User: The target is the tail terminator protein.

Target sequence: MATALRPLQTAIYAKLTASPALMSRVSGVYDEVPEPATFPYVSFGAFTEAPSDAHDRQGLEVLVTIHVWSKAPGFGEAYDVFGAVDAALDRVPLAVSGFTDVSISTAEHQAIKDPDPDVRHINAQYRVWLTRNT

Starting nanobody, numbered sequentially: EVQLVESGGGVVQPGGSLRLSCAASGFTYSTYIMYWYRQAAGIERELIASILSDGSTSYVDSVKGRFTISRDNSENTMYLQMNSLRAEDTGLYYCAAMDEAVPPSLHNKQYWGQGTLVTVSS

Every structure and binding effect discussed here is a computed prediction, not a measurement.

The first mutant changes the binder's I to A at position 33 and P to Y at position 103. I33 in CDR1 rests on target A14, and P103 in CDR3 on target R6. What happens?

Reply: Predicted affinity decreases sharply, so the starting design stays. The mutant cannot be placed reliably on the target, and this pair alone cannot show which change is responsible.

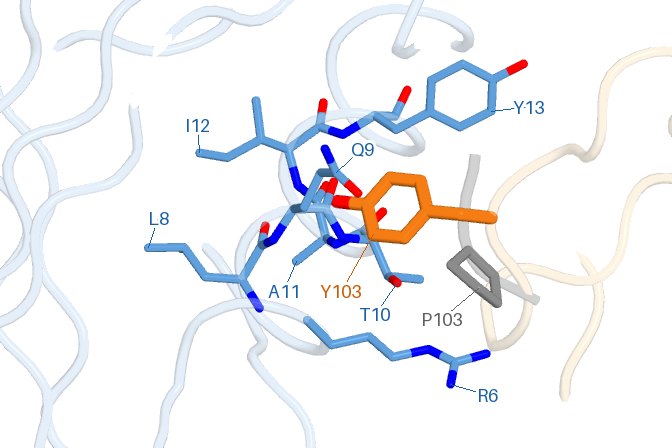
P to Y at position 103, overlaid on the earlier pose, with the old side chain gray, the new one orange and target residues, including R6, Q9 and T10, blue. Here and below, any dashes link polar atoms that lie close in one sampled model; the text goes by what most predictions agree on, which may be fewer bonds.

User: What about S to D at position 58? This CDR2 serine lies against target P20.

Reply: Computed binding goes up greatly, making this the best design so far. D58 still lies against P20, so the contacts do not explain the gain. Its negative charge may suit the start of the target helix there, where backbone amides often favor a carboxylate.

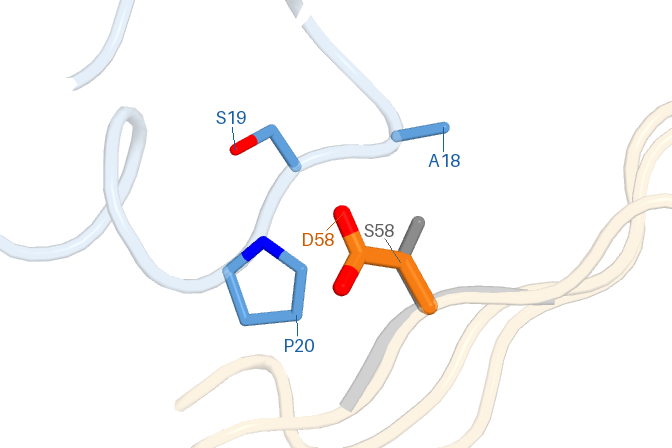
S to D at position 58, beside target A18, S19 and P20.

User: In CDR3, take A to Y at position 101 and P to Y at position 104. A101 grazes target T10, while P104 sits against target Q9, Y13 and D31.

Reply: The pair is predicted to be deleterious and is dropped. Y104 keeps the proline's partners, and Y101 brushes target T10, A95 and S97. Binder Y35 gains a hydrogen bond to target T17, and binder L47 meets target A18. Losing proline's rigidity or accommodating two large rings may outweigh these additions.

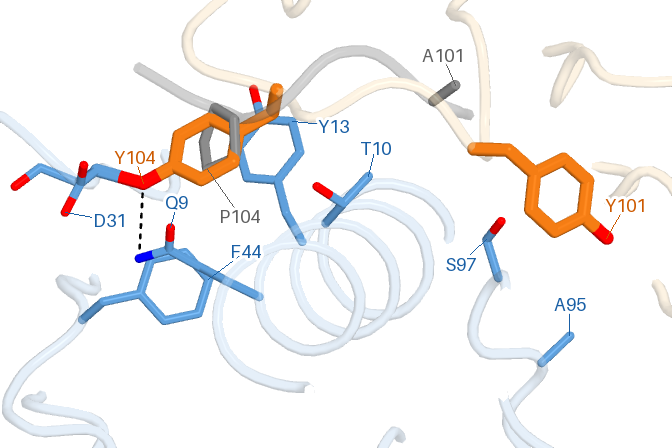
A to Y at position 101 and P to Y at position 104, with target Q9, T10, Y13, D31, A95 and S97.

User: How does D to L at position 58 fare, replacing the aspartate on target P20?

Reply: Predicted binding is greatly reduced, so D58 stays. The leucine lies against target A18 and S19 instead of P20. It is similar in size to aspartate but nonpolar, which suggests that charge or polarity matters here.

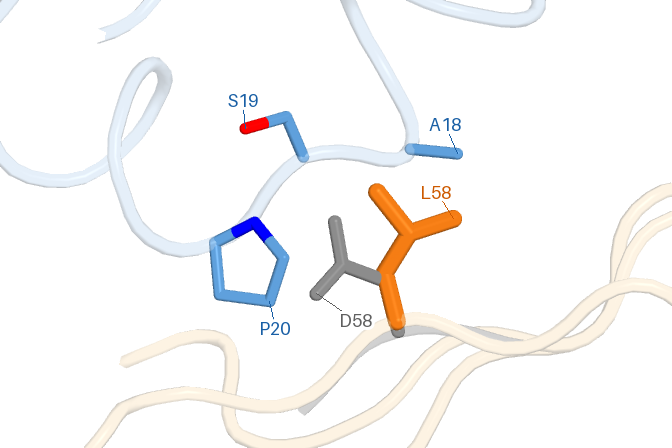
D to L at position 58, near target A18, S19 and P20.

User: Consider S to E at position 56 with P to N at position 103. In the best design so far, S56 in CDR2 just reaches target K15, and P103 skims target T10.

Reply: Computed binding goes down, and neither change is kept. E56 forms a salt bridge with K15, while N103 lightly contacts target R6. An exposed salt bridge may gain little over contact with water, and removing proline may loosen CDR3, but the effects cannot be separated.

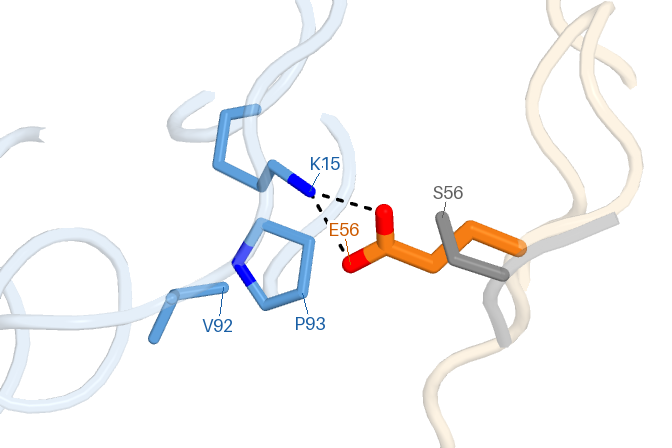
S to E at position 56, with target K15, V92 and P93.

User: N108 in CDR3 brushes target Y13. What does N to Y at position 108 do?

Reply: Predicted affinity decreases, so the asparagine remains. The new ring makes fuller contact with Y13, but fitting its bulk may strain the loop.

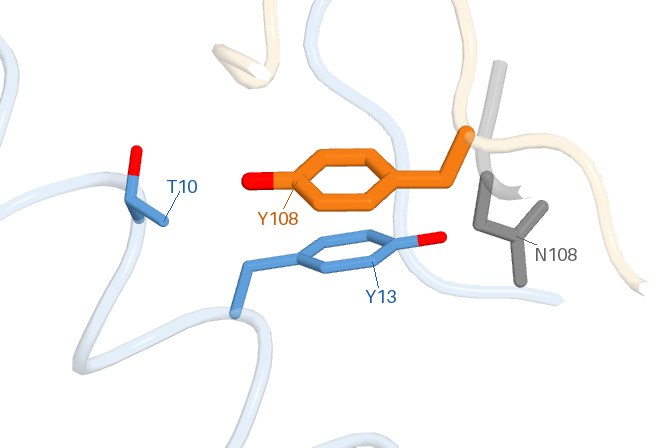
N to Y at position 108, near target T10 and Y13.

User: And Y to T at position 35 with D to W at position 58? Y35 in CDR1 grazes target T17 and A18, and D58 rests on target P20.

Reply: Computed binding goes down steeply, and both are discarded. No dependable pose emerges. Losing D58 is a plausible cause, given the leucine result, though the change at 35 may contribute.

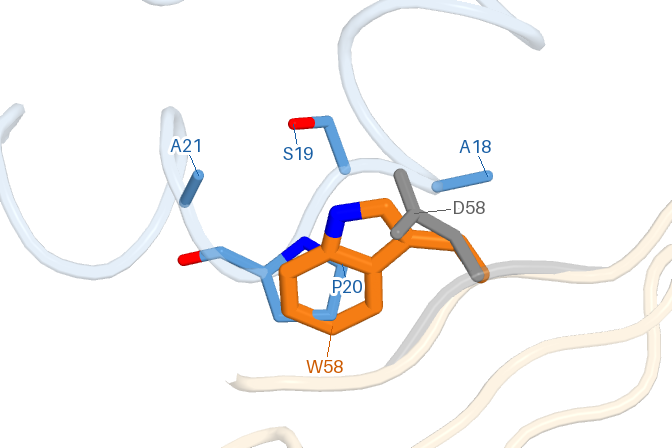
D to W at position 58, overlaid on the earlier pose beside target A18, S19, P20 and A21.

User: What if the asparagine brushing target Y13 is replaced through N to M at position 108?

Reply: That is predicted to be deleterious, so N108 stays. Methionine settles against Y13, and binder L106 gains contact with target P34. As with tyrosine, a larger side chain may cost more to accommodate than its contacts return.

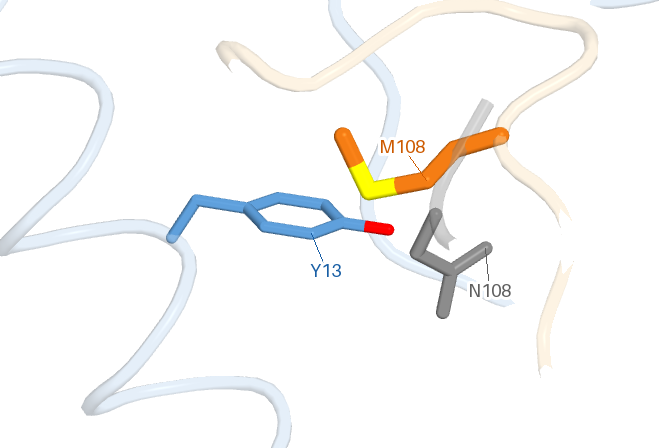
N to M at position 108, beside target Y13.

User: How about A to L at position 101, where alanine just reaches target T10?

Reply: Predicted binding is improved, and L101 is carried forward. It makes only light contact with target T10 and S97, perhaps covering a little more surface at the interface's edge.

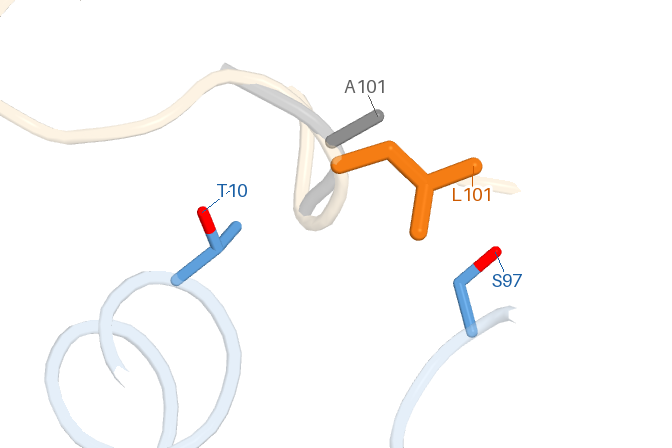
A to L at position 101, with target T10 and S97.

User: What does I to A at position 33 do alone, shortening the side chain on target A14?

Reply: Predicted affinity increases, and A33 joins the best design so far. It has no consistent target contact, but binder Y35 and L52 now rest on target A18, and binder D54 on target A95. Removing bulk may let these neighbors settle closer. This points to Y103 as the first mutant's problem, although the surrounding sequence now differs.

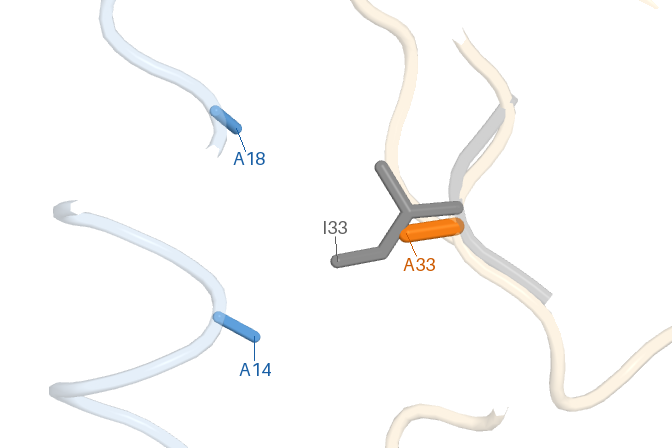
I to A at position 33, near target A14 and A18.

User: D54 in CDR2 now lies against target A95. What follows from D to I at position 54?

Reply: Predicted binding is reduced, so D54 is retained. Isoleucine still meets A95, but binder S56 loses its hydrogen bond to target K15. The aspartate may shape the CDR2 turn that positions S56.

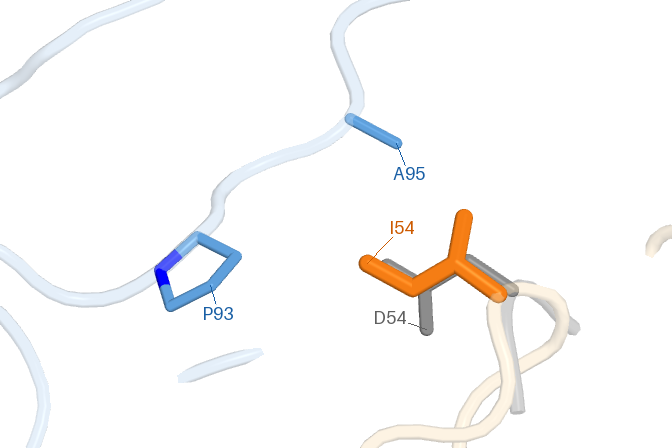
D to I at position 54, with target P93 and A95.

User: Take N to D at position 108, where asparagine still grazes target Y13.

Reply: The change is predicted to be neutral and is not adopted. D108 has no lasting target contact, suggesting that the asparagine's light touch contributes little.

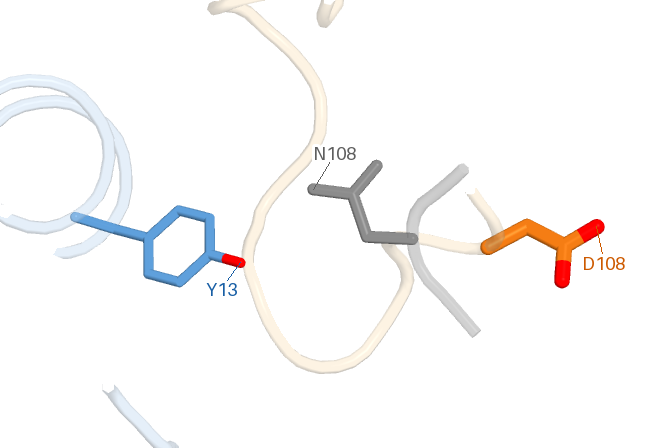
N to D at position 108, near target Y13.

User: Y59 in CDR2 skims target P20. How does Y to F at position 59 compare?

Reply: Computed binding is essentially unchanged, and Y59 stays. Phenylalanine skims P20 too, so the hydroxyl seems unimportant.

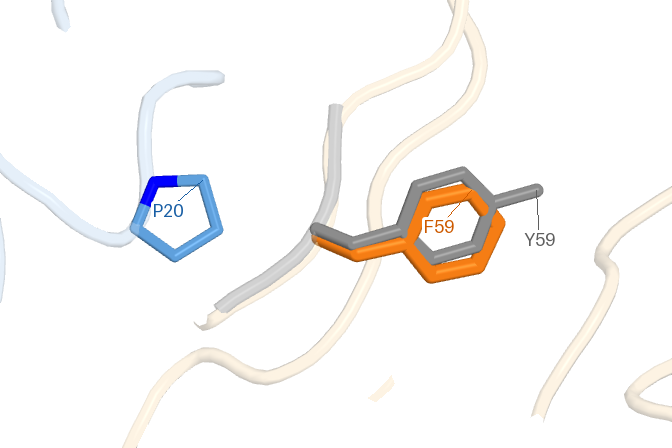
Y to F at position 59, beside target P20.

User: What about S to R at position 53 with N to P at position 108? S53 in CDR2 has no regular target partner, and N108 lightly contacts target Y13.

Reply: Together they are predicted to be beneficial, and both are kept. R53 brushes target A95 and S97, P108 sits against Y13, and binder E100 gains contact with target A14. Proline may stiffen CDR3 and reach Y13 without the bulk of tyrosine or methionine, but neither change can be credited alone.

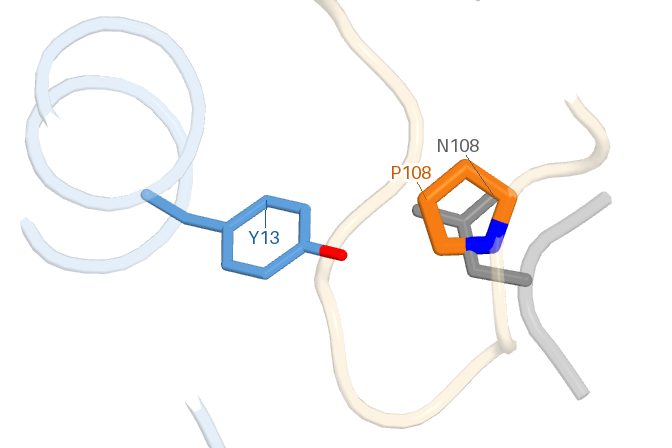
N to P at position 108, with target Y13.

User: M98 in CDR3 rests on target Y13. What comes of M to R at position 98?

Reply: Predicted affinity stays about the same, so M98 remains. Arginine keeps the Y13 contact and adds a hydrogen bond to target T17, which may only repay the cost of drawing its charge out of water.

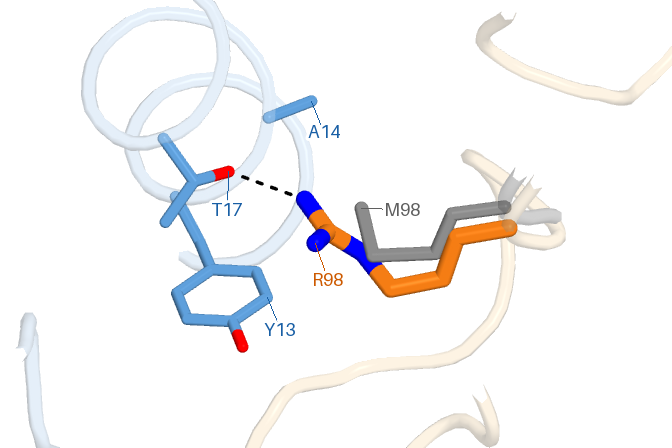
M to R at position 98, with target Y13, A14 and T17.

User: Which design ranks highest overall?

Reply: The one carrying A33, R53, D58, L101 and P108. Its predicted binding is greatly improved over the start, and its interface is modelled with confidence.

Its sequence is: EVQLVESGGGVVQPGGSLRLSCAASGFTYSTYAMYWYRQAAGIERELIASILRDGSTDYVDSVKGRFTISRDNSENTMYLQMNSLRAEDTGLYYCAAMDELVPPSLHPKQYWGQGTLVTVSS

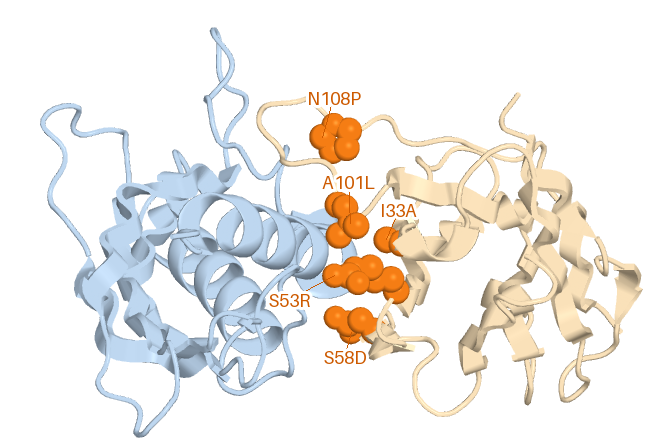
The whole final complex, with the target pale blue, the binder pale orange and side chains that differ from the start as orange spheres.

User: What does this target want from a binder?

Reply: The predictions favor a close fit along the target's helical stretch from R6 to P20. The clearest preference is for aspartate at binder position 58, which meets target P20 alongside the nonpolar framework residues L47 and V60. Binder Y35 and L52 cover target A18, apparently helped by a small residue at 33, while binder S50 hydrogen-bonds to the A18 backbone. Short polar residues seem to suit binder positions 54 and 56, facing target A95 and K15.

In CDR3, the favored design sets P103 against target R6, gathers M98, P104 and P108 around target Y13, and has leucine at 101. The support for each proline, and for R53, comes from paired changes. Phenylalanine at 59 and arginine at 98 are tolerated.

The predictions argue against hydrophobic replacements at 54 and 58, bulky residues at 108 and, less certainly, replacing P103 or P104. Extra contacts alone are a poor guide, since several mutants add them while computed binding stays level or goes down.